Engineer: The target is a gas vesicle protein from an unclassified Streptomyces, possibly just one domain of it.

Target sequence: MNDEPLLYVYAVVRSADAQGPPTDPPPDVTLGGGLATVEHRGLTAVVEPVPAADFAEAPLRERLEDPDWLAVVARAHHAVVGATSRRTATVPLELATVRRGESGVRRFLEEGESGLSEALGRATGTCERENEACADEAYAHETPTTRRPVSPPTGIRNG

Starting minibinder sequence: NLEDKIKKIIKKFSKAFIEMMDLKEDEDNSEDEKKKLKKKLKELKKLLKDLKKEAEDNPDAKILLKALLHQVEVMYWEVENQ

The predicted pose of the binder on its target:
Amino acid sequence: MNDEPLLYVYAVVRSADAQGPPTDPPPDVTLGGGLATVEHRGLTAVVEPVPAADFAEAPLRERLEDPDWLAVVARAHHAVVGATSRRTATVPLELATVRRGESGVRRFLEEGESGLSEALGRATGTCERENEACADEAYAHETPTTRRPVSPPTGIRNG
Amino acid sequence: NLEDKIKKIIKKFSKAFIEMMDLKEDEDNSEDEKKKLKKKLKELKKLLKDLKKEAEDNPDAKILLKALLHQVEVMYWEVENQ
Repeated sequence: MNDEPLLYVYAVVRSADAQGPPTDPPPDVTLGGGLATVEHRGLTAVVEPVPAADFAEAPLRERLEDPDWLAVVARAHHAVVGATSRRTATVPLELATVRRGESGVRRFLEEGESGLSEALGRATGTCERENEACADEAYAHETPTTRRPVSPPTGIRNG
Repeated sequence: NLEDKIKKIIKKFSKAFIEMMDLKEDEDNSEDEKKKLKKKLKELKKLLKDLKKEAEDNPDAKILLKALLHQVEVMYWEVENQ
């Protein structure tokens, strides 16, 4: 059994532009654990503690099949990303990106540093002005860059 | 009717997402498994785009569908580059 806290990872911003977790989403719109940030060098992740009963690998697989539960998580993800992006350039992450503790988040940031930094550069001018169009294209490939950050995949892999 | 369509598309998204999790776990993935998942993601992307247009006058539904559509794009890229 693992008792390490699980952190849902919503998005990454530049540390220089981070102003703490966003306060716009009311607590009943988020996942309930309280928004926080984890800083590693020039990158800061917006995170939220989540219960292992829902977000450890086995329960998560079961919860993902529940459309009402998935909609709650997706709406929270969108709200937090939206609040974050209204303040600064933001790289939204894959749904249900979960890491073990702050050290897991810092390792995620370390491993993805160059790709996340490049994605932040692309997000600065385009996503803030053309949110719908930019959001449709930002994670795909219509723009000539085919490099994806080496961001870790979603989900937590432990028992 | 729109709510029923949204529930069905969320179930399709969930199945594809779980297949992606399985793909990431298994290092011996065949090109056939990747090809099948990419085809499912392309179909899901089309369904999400069409349903998002149908939900234009429902901001909460449009927001959810936009979030899911972005996630399908991320999953497609990850399968392509795995």

Analyst: Every structure and binding outcome here is a prediction, with no measured affinity behind it.

Engineer: The first mutant is H70->D, in the binder's third helix. How does it fare?

Analyst: It is predicted to be strongly advantageous and becomes the incumbent. The histidine rested against the target's Y139, whereas the aspartate only grazes target H78. The binder also repositions, bringing its M20 against target E94. Aspartate makes no clear interaction that explains so large a gain, so removing the ring may simply let the binder sit better.

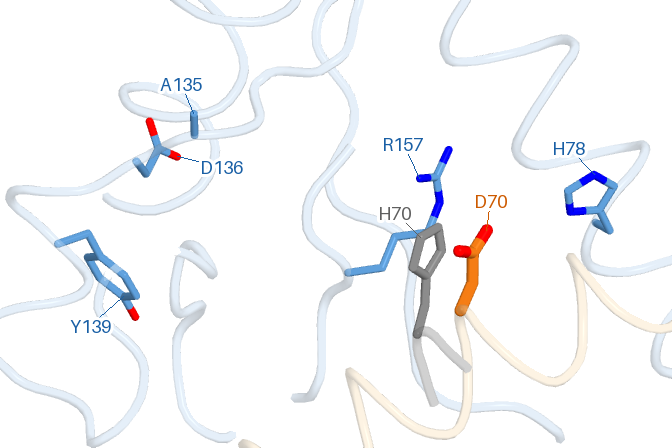
H70->D is shown with the old side chain gray, the new one orange, and target residues H78, A135, D136, Y139 and R157 blue. The close-ups each come from a single predicted structure, whose polar contacts are dashed; a bond that most other predictions lack is treated as absent in the text.

Engineer: With D70 in place, what about F13->Q in the binder's first helix?

Analyst: That is predicted to be severely damaging. Phenylalanine lies against the target's L70 and L95, while glutamine finds no lasting partner. The binder moves, and its M20 leaves target E94. Those leucines probably need a large nonpolar surface over them, which a flexible amide cannot supply. F13 stays.

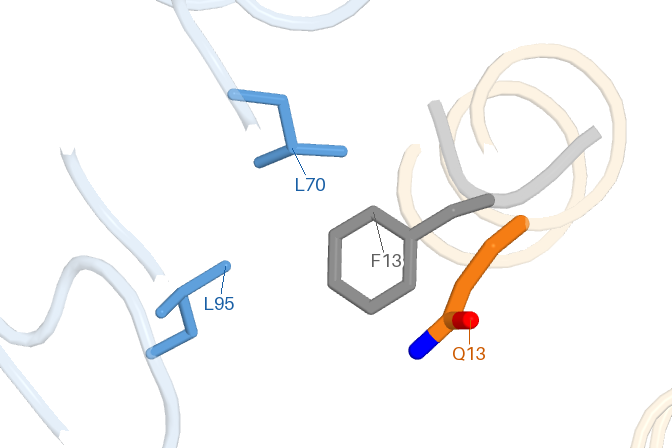
F13->Q is shown with target L70 and L95.

Engineer: And K66->R, which keeps the positive charge in the binder's third helix?

Analyst: The substitution is predicted to be neutral, so the incumbent keeps lysine. Both side chains lean on target H78, and arginine adds a hydrogen bond to the backbone of target C134. As the binder adjusts, its M21 loses touch with target L64. Either long, basic residue appears to serve.

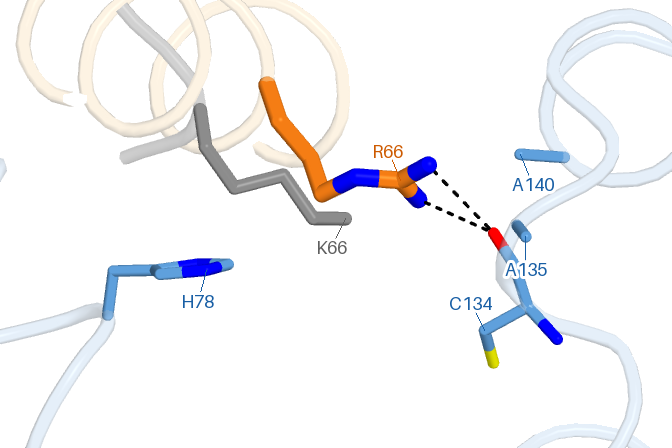
K66->R is shown with target H78, C134, A135 and A140.

Engineer: Further along that helix, what does V74->S do?

Analyst: It is predicted to be highly deleterious and is dropped. Valine sits against target E94, but the smaller, polar serine holds no consistent contact. In the altered arrangement, binder I63 reaches target H78, yet binder M20 loses target E94 and binder Q71 loses its hydrogen bond to the backbone of target L93. Glutamate has a nonpolar stem, and valine may brace the binder against that part of the target's loop.

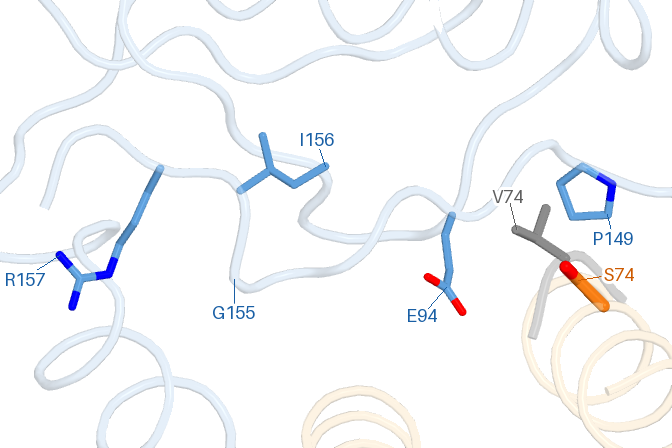
V74->S is shown with target E94, P149, G155, I156 and R157.

Engineer: What happens with I10->L, an exchange of isomers in the binder's first helix?

Analyst: This mutant is predicted to be beneficial and takes over as the incumbent. Isoleucine touches the target's P67 and L70, and leucine keeps both while also reaching target A71. The binder resettles, with its M21 slipping off target L64. Leucine branches farther from the backbone, which plausibly fits this nonpolar stretch of target helix better.

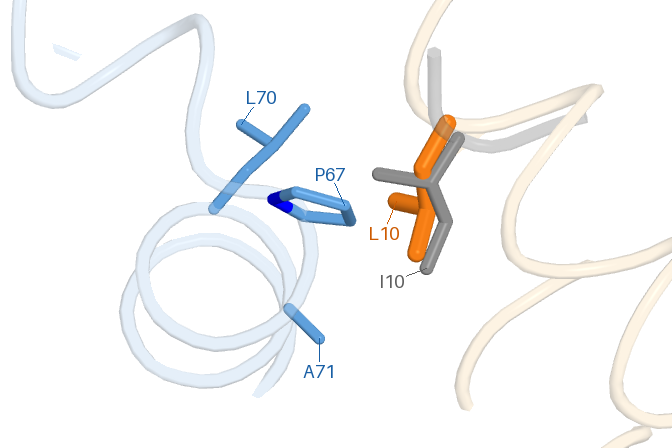
I10->L is shown with target P67, L70 and A71.

Engineer: Now that the binder carries L10 and D70, how about D60->S in its third helix?

Analyst: Serine is predicted to be tolerated, with no real gain, so D60 remains. The binder's backbone hydrogen bond to target R75 persists, and the serine side chain adds its own to that arginine. Meanwhile, a change in placement takes binder F17 off target E94. The negative charge seems dispensable, perhaps because the backbone makes the link either way.

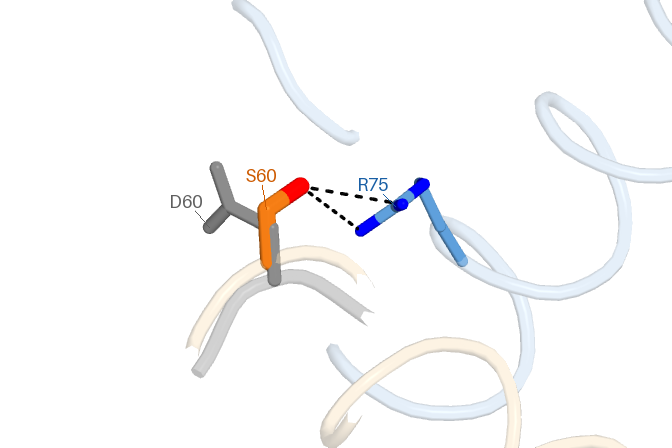
D60->S is shown with target R75.

Engineer: What comes of E78->N, near the end of the same helix?

Analyst: It is predicted to be neutral, leaving the incumbent unchanged. The binder's glutamate lies near another negative charge, target E94. Asparagine replaces that pairing with a hydrogen bond to E94, and the binder moves. The chemistry looks more favorable, so the contacts do not explain the lack of gain. Water might already be screening the repulsion.

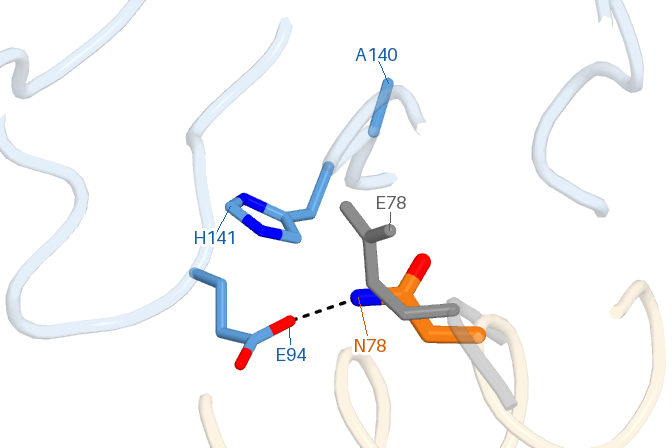
E78->N is shown with target E94, A140 and H141.

Engineer: How does Q71->F, also in the binder's third helix, compare?

Analyst: Phenylalanine is predicted to be damaging, and Q71 is retained. Glutamine hydrogen-bonds to target H77 and to the backbone of target L93 and L95, while nestling against target E94 and L95. The ring touches target A74, H77 and L95 but cannot form those bonds. The binder reorients and its W77 meets target T143 and P144, but the added contact apparently cannot repay leaving the loop's polar backbone without its partner.

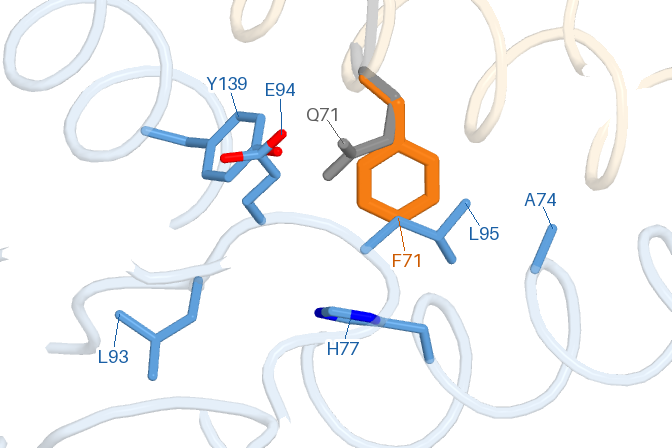
Q71->F is shown with target A74, H77, L93, E94, L95 and Y139, the old binder overlaid on the new pose.

Engineer: And L64->A in that same binder helix?

Analyst: The substitution is predicted to be severely deleterious, so leucine stays. It spans the target's A71 and R75, whereas alanine makes no stable contact. The binder is displaced, and the backbone of its D60 no longer bonds to target R75. Leucine's bulk likely fills the space beside the small target alanine and the arginine's stem, steadying this end of the helix.

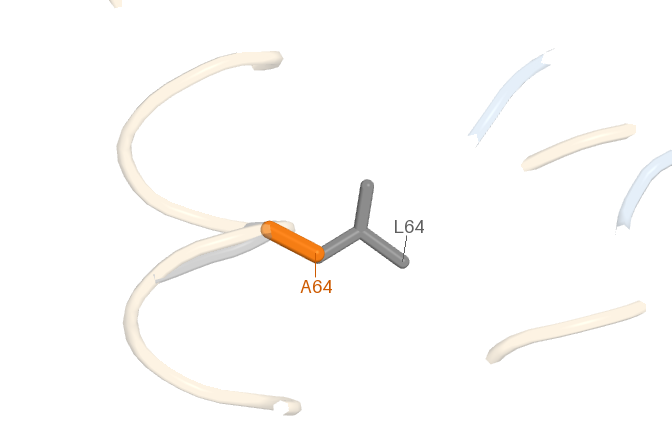
L64->A is shown with the old binder overlaid on the new pose and no target residue near enough to draw.

Engineer: What about trading aromatic rings with W77->Y, late in the binder's third helix?

Analyst: Tyrosine is predicted to be tolerated but no better, and it is not adopted. The tryptophan has no persistent contact with the target, and tyrosine merely brushes target A140 as the binder adjusts. With so little at stake, the choice of ring probably matters little.

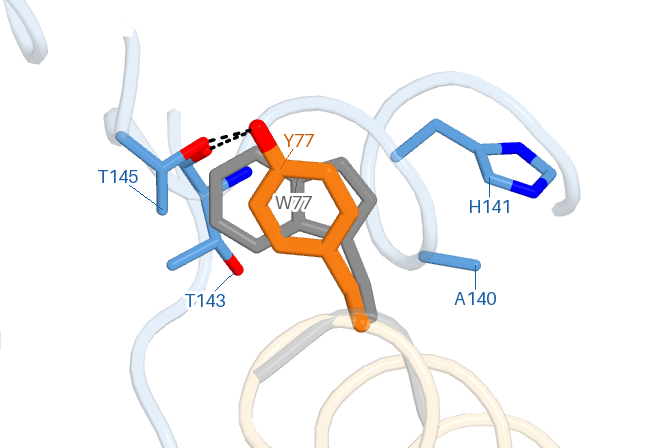
W77->Y is shown with target A140, H141, T143 and T145, the old binder overlaid on the new pose.

Engineer: Back at binder position 71, what is the outlook for Q71->Y?

Analyst: It is predicted to be strongly damaging, so glutamine stays again. Tyrosine keeps a hydrogen bond to target H77 and lies against H77 and L95, but loses the bonds to the backbone of target L93 and L95. The repositioned binder gains a bond from its S14 to the backbone of target E65, while its F17 and V74 both leave target E94. Both aromatic substitutions give up the bonds to the loop backbone, suggesting that these matter and that bonding to H77 is not enough.

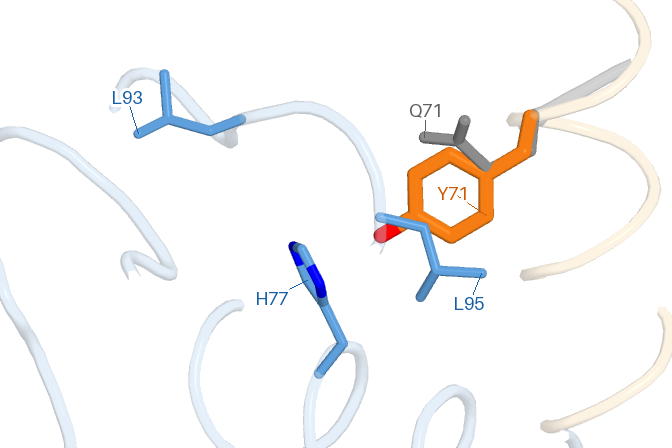
Q71->Y is shown with target H77, L93 and L95, the old binder overlaid on the new pose.

Engineer: How does the shorter side chain of L10->V do in the binder's first helix?

Analyst: Valine is predicted to be deleterious, and the incumbent stands. It still meets target P67 and L70 but falls short of target A71. The binder's movement returns its M21 to target L64 and takes its E25 away from the similarly charged target E57, without rescuing the mutant. Like isoleucine, valine branches next to the backbone and misses A71, supporting the idea that leucine's reach matters.

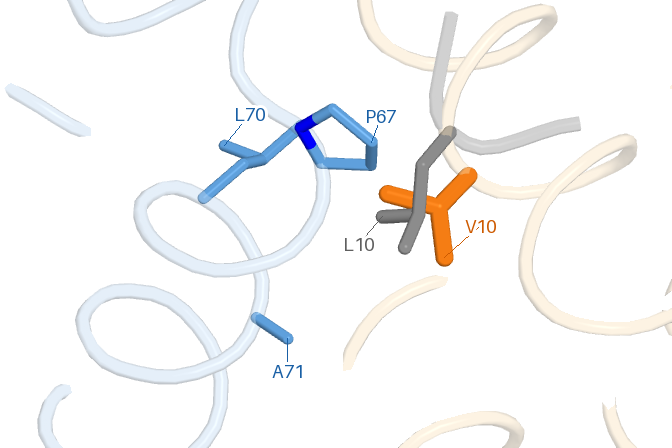
L10->V is shown with target P67, L70 and A71.

Engineer: What if the ring at binder position 77 goes altogether, with W77->N?

Analyst: That is predicted to be neutral, and W77 is kept. The binder's placement changes, but neither residue engages the target consistently. Since tryptophan, tyrosine and asparagine fare alike, this position seems to lie outside the working interface.

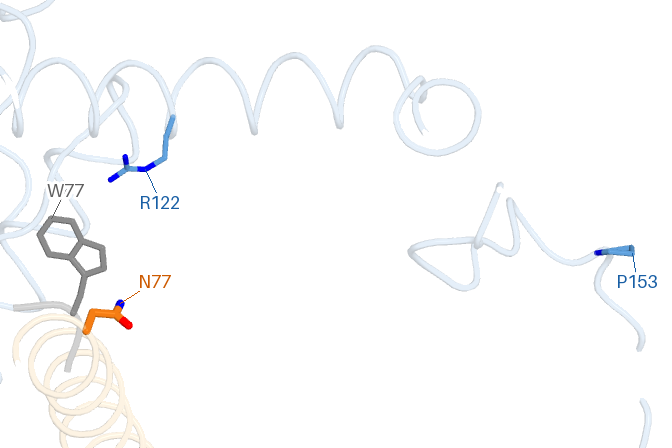
W77->N is shown with target R122 and P153.

Engineer: And E73->Q, removing a charge from the binder's third helix?

Analyst: The mutant is predicted to be tolerated, without displacing the incumbent. Glutamate only skims target T154. With the binder reseated, glutamine rests against target E142 and hydrogen-bonds to it. An amide is a reasonable partner for a carboxylate, but contacts in this region seem to add little.

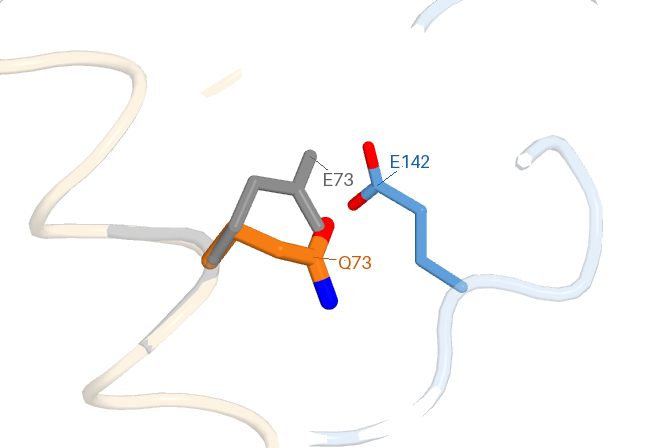
E73->Q is shown with target E142, the old binder overlaid on the new pose.

Engineer: What does L10->K do in the binder's first helix?

Analyst: Lysine is predicted to be damaging and is not kept. It retains target P67 and A71 and forms a salt bridge with target D68, but gives up target L70. As the binder moves, its S14 meets target P67, its M21 trades target R61 for L64, and its D60 forms a salt bridge with target R75. Binder Q71 also loses its bond to target H77. Reaching A71 is apparently insufficient, as the best residue tried here is nonpolar and covers L70 too.

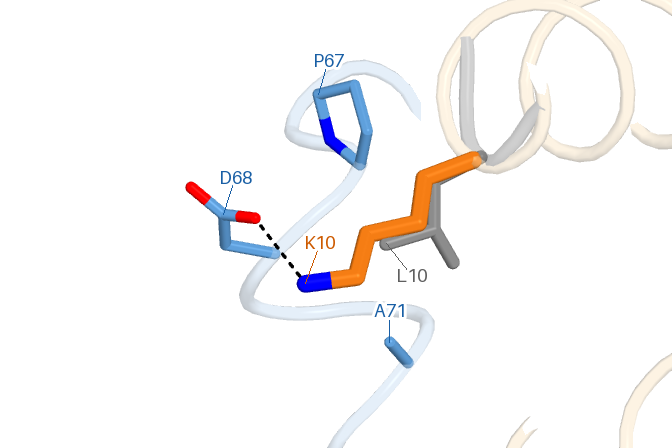
L10->K is shown with target P67, D68 and A71, the old binder overlaid on the new pose.

Engineer: Which design comes out best overall?

Analyst: It is I10->L/H70->D, predicted to be strongly advantageous over the starting binder, with a confidently modelled interface.

Final sequence: NLEDKIKKILKKFSKAFIEMMDLKEDEDNSEDEKKKLKKKLKELKKLLKDLKKEAEDNPDAKILLKALLDQVEVMYWEVENQ

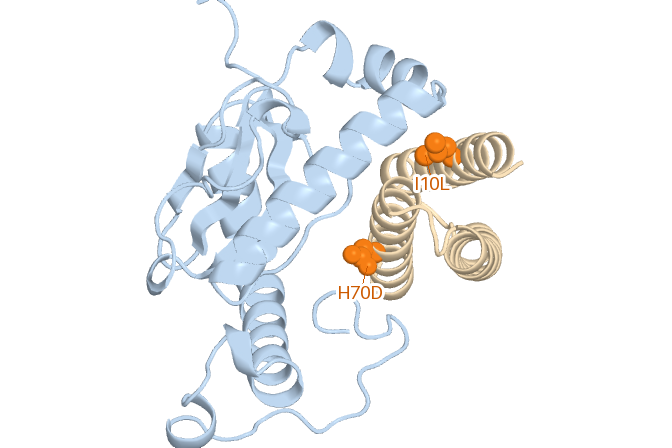
The whole final complex is shown with the target pale blue, the binder pale orange, and the side chains that differ from the start as orange spheres.

Engineer: So what does this target want from a binder?

Analyst: The predictions favor nonpolar side chains of the right size and shape. On the binder's first helix, that means L10 across target P67, L70 and A71, and F13 over target L70 and L95. On its third helix, it means L64 against target A71 and R75, and V74 against target E94.

They also favor glutamine at binder position 71, bonding to the backbone of target L93 and L95, and aspartate over histidine at binder position 70, for less obvious reasons. The modelled salt bridges from binder D22 and E25 to target R61, and from binder K24 to target E94, are untested by substitution.

Binder positions 60, 66, 73, 77 and 78 accept the changes tried, and new hydrogen bonds among them bring no predicted gain. The changes to avoid are aromatic rings at binder position 71 and smaller or more polar side chains at binder positions 10, 13, 64 and 74.